# Designing a minibinder against a bacterial family 2 glycosyltransferase

The target is a bacterial glycosyltransferase family 2 protein.

Target sequence: MESLSVTIITYNEGKDIRDCLESVKWADEIIIVDSFSTDKTVDICEEYTDKIYKEEWKGYASQKNSAIDKAKSDWILSIDADEKVPNPLKEEIFSVLSSPNKKEGYFIARKNFFCGRWIKHGGWYPDYTMRLFRKGKGRFPVREVHESAVVTGATGYLTNPLEHYTYQSVSDFLQRMNQYSSLSAQEYFHKGKRAKLIQIIFGPIFTFIRMYIIQRGFLDGYLGLLLSVLYSYYTFTKYAKLKELVDSHSPG

Starting binder: DDDARERLFLAIAKLFRPFMRERADDPFFEGPSSEIRAFFAEYGDDSLDDESSRRLLAAYFAWQLRRR

Predicted complex (target, then binder):
Amino acid sequence: MESLSVTIITYNEGKDIRDCLESVKWADEIIIVDSFSTDKTVDICEEYTDKIYKEEWKGYASQKNSAIDKAKSDWILSIDADEKVPNPLKEEIFSVLSSPNKKEGYFIARKNFFCGRWIKHGGWYPDYTMRLFRKGKGRFPVREVHESAVVTGATGYLTNPLEHYTYQSVSDFLQRMNQYSSLSAQEYFHKGKRAKLIQIIFGPIFTFIRMYIIQRGFLDGYLGLLLSVLYSYYTFTKYAKLKELVDSHSPG
Amino acid sequence: DDDARERLFLAIAKLFRPFMRERADDPFFEGPSSEIRAFFAEYGDDSLDDESSRRLLAAYFAWQLRRR
Repeated sequence: MESLSVTIITYNEGKDIRDCLESVKWADEIIIVDSFSTDKTVDICEEYTDKIYKEEWKGYASQKNSAIDKAKSDWILSIDADEKVPNPLKEEIFSVLSSPNKKEGYFIARKNFFCGRWIKHGGWYPDYTMRLFRKGKGRFPVREVHESAVVTGATGYLTNPLEHYTYQSVSDFLQRMNQYSSLSAQEYFHKGKRAKLIQIIFGPIFTFIRMYIIQRGFLDGYLGLLLSVLYSYYTFTKYAKLKELVDSHSPG
Repeated sequence: DDDARERLFLAIAKLFRPFMRERADDPFFEGPSSEIRAFFAEYGDDSLDDESSRRLLAAYFAWQLRRR
């Protein structure tokens, strides 16, 4: 059976990292690249591996590639600190590593949970990204934020998904939305973007129609409606905050 | 009246095109950002001519419907 390194990048993941690490402690190697966490993240990681590297944040792709470069196994499983590998996926990975394997990388879907419930529609599932690949055959493209590695050679799909527990409550969503919409608005402002009235009005409308109608969010019941409304509000808030930044920095 | 429908479809396509692209670049949304980016790599000229906008909107909705 070929060997496996699990690579994880972290920053202040103290609430989630233990569950993540428990789900992959069966791996031959665990590589952690930590961006100078200030909570218990590193202390928890030390219970599972001595291969913990502290590195300044250089961007999503750069951090993941740094972890890949440190791994010594035949195969890489790249996961996020807030994800878990359930037992069916573990068994499927072992099957791949034990067989005469013709493919160089495998896409794995992610189940995204909101308030403890798996969300099957609204664009949240299936959520395939390249996660499992032969050492030396996969890298994350650096020029932009990517959630998926690019693999040289033939690729396939695994059938069992990862688990990702995104938001535990509406309050959790709103707190993180408030932070992220501010950062996104500042990024847009520094790039010279301005909030047009058409974006403020029609961005949220498009988001709702896309998630609830086109992507069939209505099939998730109340939570599907709730998510569609929450992301529409996020879209509105992002552009509203951009308008505030533009207006407050107008010359004269 | 076919001309009026075509103009309306093109207006909707032009209105929604930037939001479809901005969704691809926003990691706060859960779901298949890499697949969305791959979709726009195939259709992603910055031209806003009427034909490319029509093709993009139609292809985008067809792609979203296939994900069911």

All structures and binding outcomes here come from computational predictions, and none has been measured.

## Helix 3, helix 1 and the adjoining loop

L65F is predicted to be tolerated, with essentially no change in affinity. Neither leucine nor phenylalanine at this helix 3 position keeps a steady contact with the target, so the larger ring seems to have nothing to add. The starting sequence remains the working design.

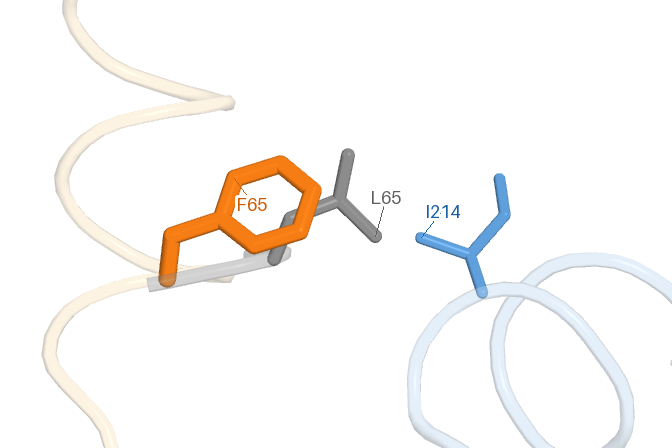
L65F beside target I214, with the old side chain in gray, the new one in orange and target residues in blue. These views use one predicted model apiece and draw its polar contacts as dashes; some don't hold up in repeat predictions, and the text doesn't count them.

With F19I/F29L, predicted affinity falls sharply. F19 on helix 1 normally lies against target Q199, F202, G203 and F206, while F29 in the loop covers target T207, M211, Y231 and Y234. Smaller aliphatic side chains may fill these surfaces poorly, but the variant has no reliable modelled placement and the two effects cannot be separated.

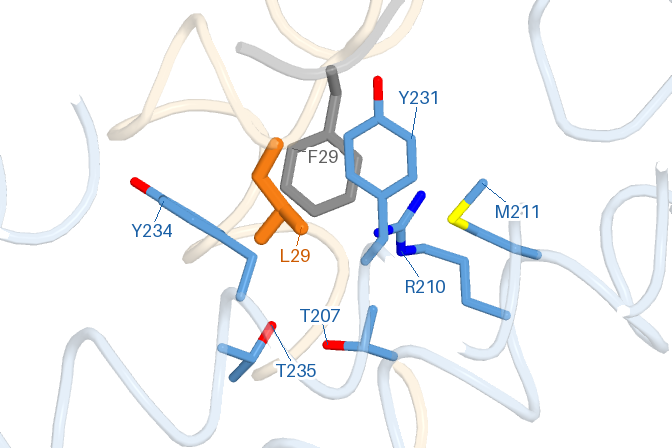
F29L with target T207, M211, Y231 and Y234.

L15D/S34F is predicted to be severely damaging. L15 rests on target F202, whereas S34 on helix 2 only grazes target Y128 and S148. A carboxylate against an aromatic face could be costly, as could the added bulk at 34. The binding mode is too uncertain to tell which matters.

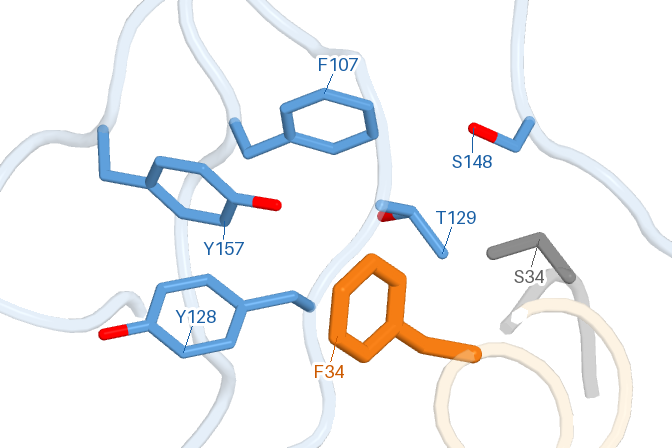
S34F near target Y128, T129 and S148.

Predicted affinity drops steeply for F28L/L65Q. The loop's F28 occupies a largely aromatic site formed by target Y167, F173, R176, M177, Y180, Y231 and Y234. Since L65 has no steady partner, losing the ring is the likelier cause, though no dependable complex emerges to confirm it.

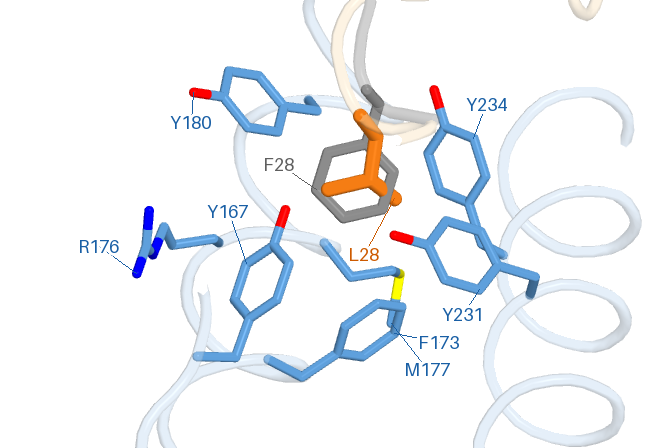
F28L among target F173, M177, Y180, Y231 and Y234.

## Around target Q215, R210 and H146

Q64H raises predicted affinity and is carried into the working design. Glutamine on helix 3 sits against target I214 and Q215. Histidine keeps that packing and adds a hydrogen bond to Q215, so a flat, polar ring seems to suit this partly nonpolar surface. The bond comes and goes in later models and may be only part of the explanation.

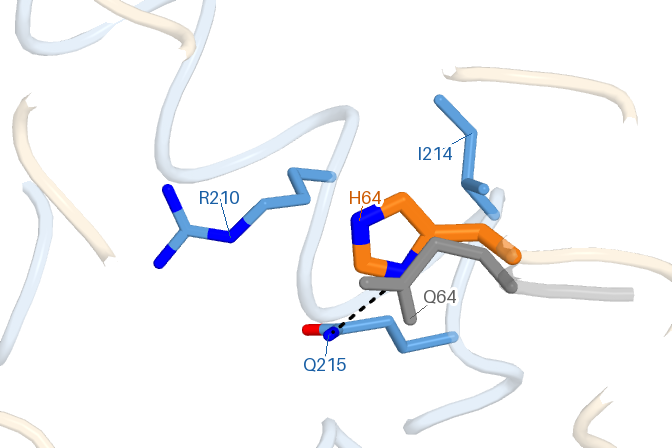
Q64H with target R210, I214 and Q215.

R23E is predicted to be advantageous and joins Q64H. The helix 1 arginine places a positive charge beside target R210. Glutamate forms a salt bridge there instead, hydrogen-bonds to target T207 and leans on F206. The binder shifts, with F16 reaching target I209 and I214 as L15 leaves F202. Turning repulsion into attraction probably drives the gain.

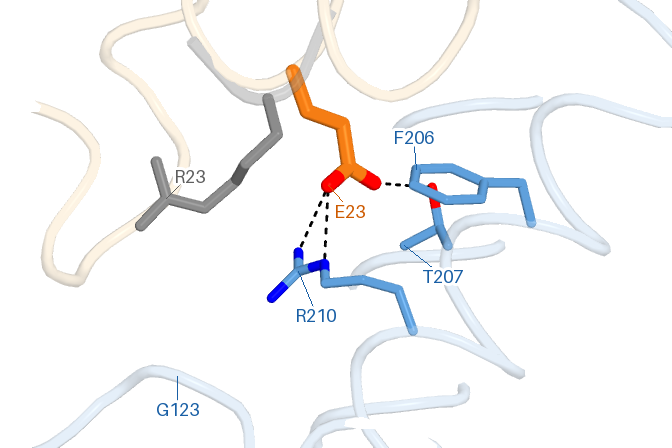
R23E with target F206, T207 and R210.

For P27Y/R37Q, predicted affinity falls a long way. The loop proline contacts target V145, H146 and Y180, with a backbone hydrogen bond to H146, and tyrosine retains only V145. On helix 2, glutamine gives up R37's salt bridge to target E147. The binder also moves, and F28 loses its backbone hydrogen bond to target Y231. Either mutation could be responsible.

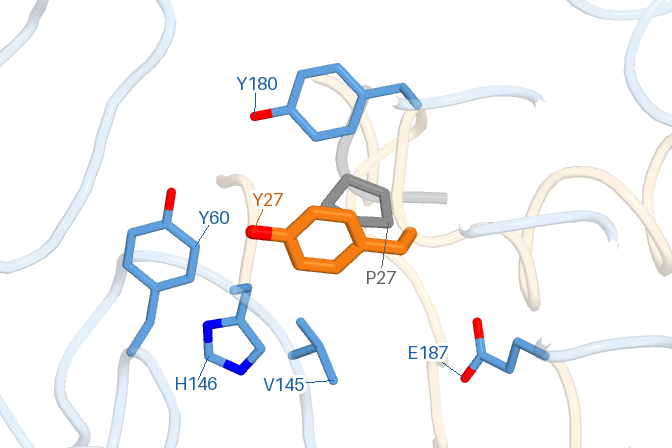
P27Y near target V145, H146 and Y180.

E23V lowers predicted affinity. Valine still touches target R210, but it can neither pair with that charge nor hydrogen-bond to T207. Taken with R23E, this suggests that glutamate supplies a useful attraction beyond simply removing the arginine, and E23 stays.

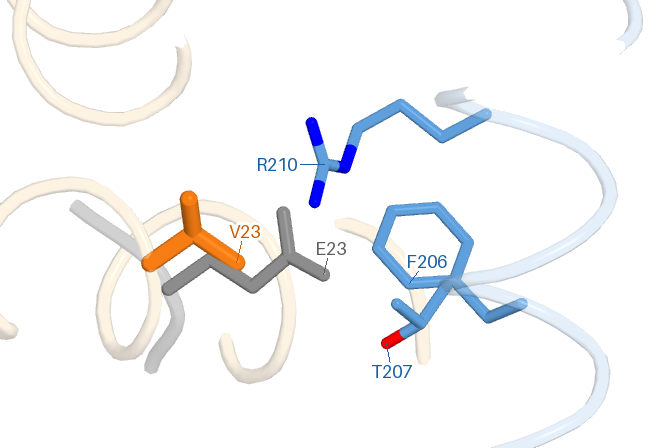
E23V with target F206, T207 and R210.

## The loop and helix 2

E30Y is predicted to be damaging. The loop glutamate forms a salt bridge with target R110 and touches W124, although it also lies near the like-charged D127. Tyrosine spreads over target R110, N112, W124, D127 and H164 and hydrogen-bonds to T166. The broader contact apparently fails to repay the lost salt bridge and the packing lost elsewhere, including that of P27 on target Y180.

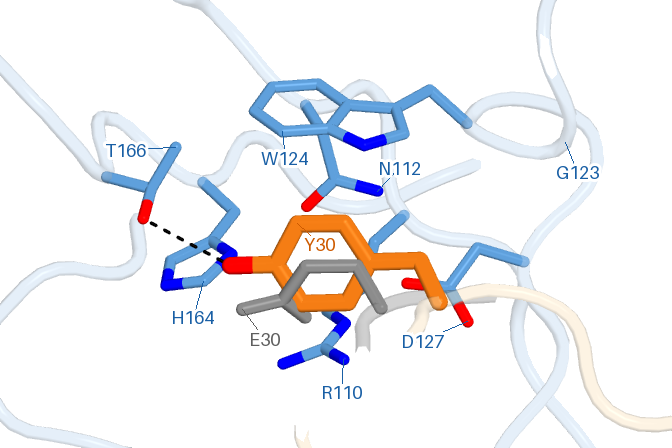
E30Y with target R110, W124, D127, H164 and T166.

F28L/R67W brings a large fall in predicted affinity. Leucine stays in the aromatic site but no longer reaches target Y167. On helix 3, tryptophan exchanges R67's hydrogen bond to target Y157 for packing on P126 and Y128. Leucine may fill its site less snugly, but these modest contact changes do not clearly explain so large a loss.

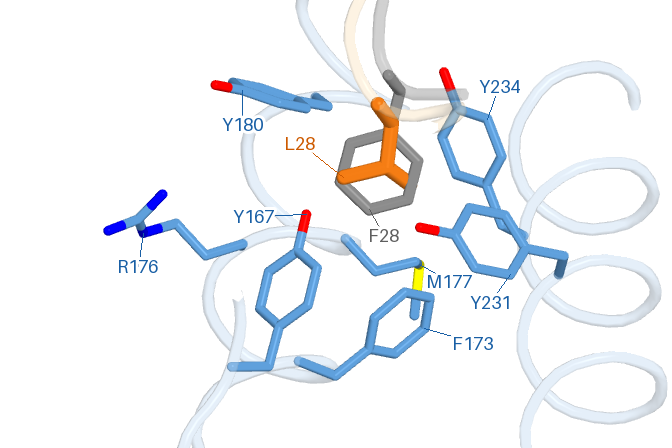
F28L with target Y167, F173, Y180, Y231 and Y234.

Predicted affinity rises with P32Q/S34R, and both helix 2 mutations enter the working design. Proline touches only target G123, whereas glutamine extends to W124, R210 and M211 and hydrogen-bonds to R210. Arginine replaces a marginal serine contact with salt bridges to target D127 and E147 and packing on T129, despite the nearby positive R110. Both long polar side chains find plausible partners, so neither can take sole credit.

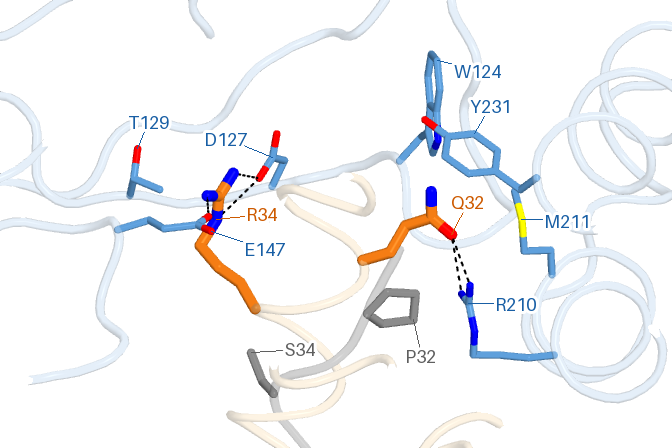
P32Q/S34R with target W124, D127, T129, E147, R210 and M211, the old binder superposed on the new pose.

## The aromatic surfaces and neighbouring helix 2

F19I/F29R is predicted to be strongly damaging. Isoleucine loses F19's contacts with target F202 and Y239. Arginine hydrogen-bonds to target T235, but gives up F29's packing on T207 and Y234 and brings a positive charge near R210. The binder shifts as well. Both lost packing and repulsion may contribute.

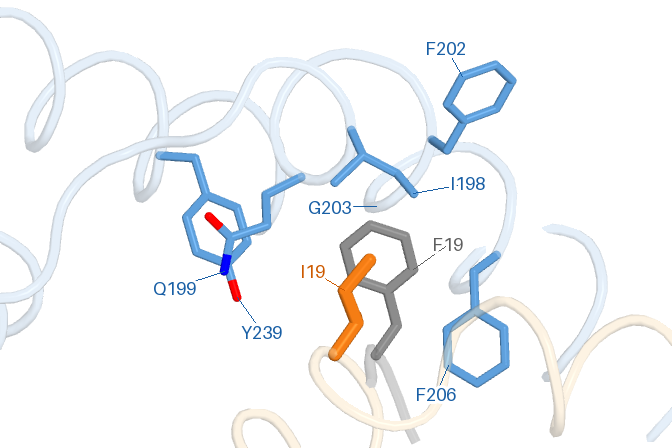
F19I with target Q199, F202, G203, F206 and Y239.

With M20D/F28L, predicted affinity plunges. M20 on helix 1 normally lies on target F206, an unpromising neighbour for aspartate, and the ring at 28 is removed again. The model cannot place this variant with confidence. Every variant containing F28L so far fares badly, which implicates that mutation, although it is never tested alone.

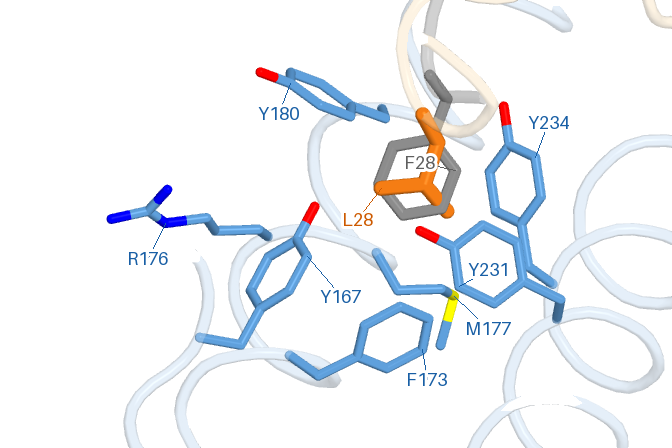
F28L with target F173, M177, Y180, Y231 and Y234.

E35Q/I36M, on helix 2, is predicted to be advantageous and is added to the working design. Glutamine keeps glutamate's hydrogen bond to target Q215 and adds bonds to the backbone of G123 and P126. An amide can donate hydrogen bonds to carbonyls, which a charged carboxylate cannot. Methionine only brushes target F206 and R210, where isoleucine rested on R210. The contacts point to Q35, but its effect is not isolated.

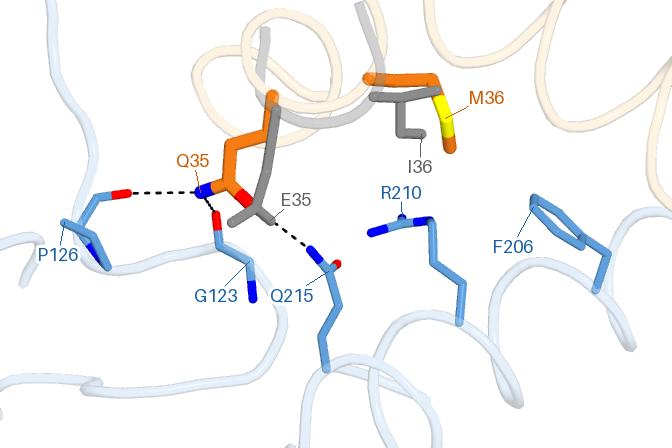
E35Q/I36M with target G123, P126, F206, R210 and Q215.

Predicted affinity falls with F19W. Tryptophan keeps target Q199, G203, F206 and Y239 and reaches T235, but loses F202, while L15 comes away from target I198. Both isoleucine and tryptophan lose F202 in their models, suggesting that this site suits the particular shape of phenylalanine.

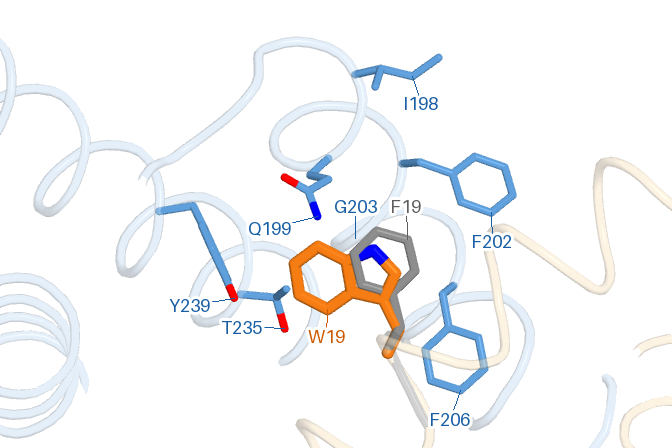
F19W with target Q199, F202, F206, T235 and Y239.

## What the target wants

The best design carries R23E/P32Q/S34R/E35Q/I36M/Q64H. Its predicted affinity is far above that of the start, and its interface is modelled with confidence.

Final binder: DDDARERLFLAIAKLFRPFMREEADDPFFEGQSRQMRAFFAEYGDDSLDDESSRRLLAAYFAWHLRRR

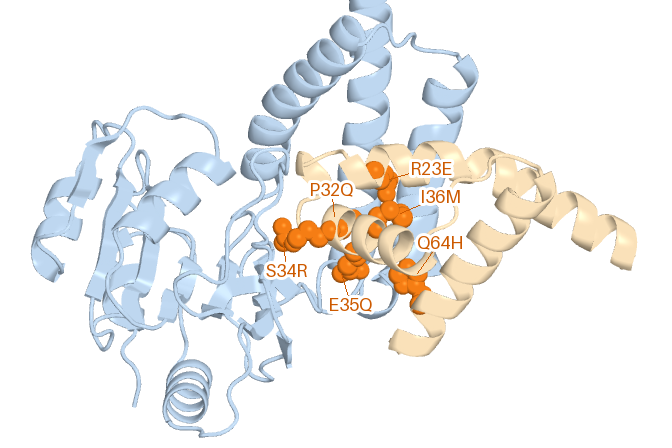
The final complex, with the target in pale blue, the binder in pale orange and the mutated side chains as orange spheres.

The predictions favor a hydrophobic core built on binder F19, F28 and F29. F19 lies along target F202 and F206, F28 sits among F173, M177, Y180, Y231 and Y234, and F29 covers T207, Y231 and Y234. Binder L15, F16 and M20 extend this nonpolar face. Only position 19 is tested alone, so the case for the others rests on contacts and paired mutations.

Around that core, the models prefer matched polar groups: binder E23 against target R210, E30 against R110, and H64 on I214 and Q215. Binder D26 also pairs with target K238. On helix 2 they favor, with less certainty about individual contributions, Q32 bonding to target R210, R34 pairing with D127, and Q35 bonding to the G123 and P126 backbone. Binder position 65 appears to contribute little.

They argue against shrinking the core phenylalanines, enlarging F19, putting aspartate on the nonpolar face, placing positive charge beside target R210, or trading the salt bridges of E23 and E30 for packing.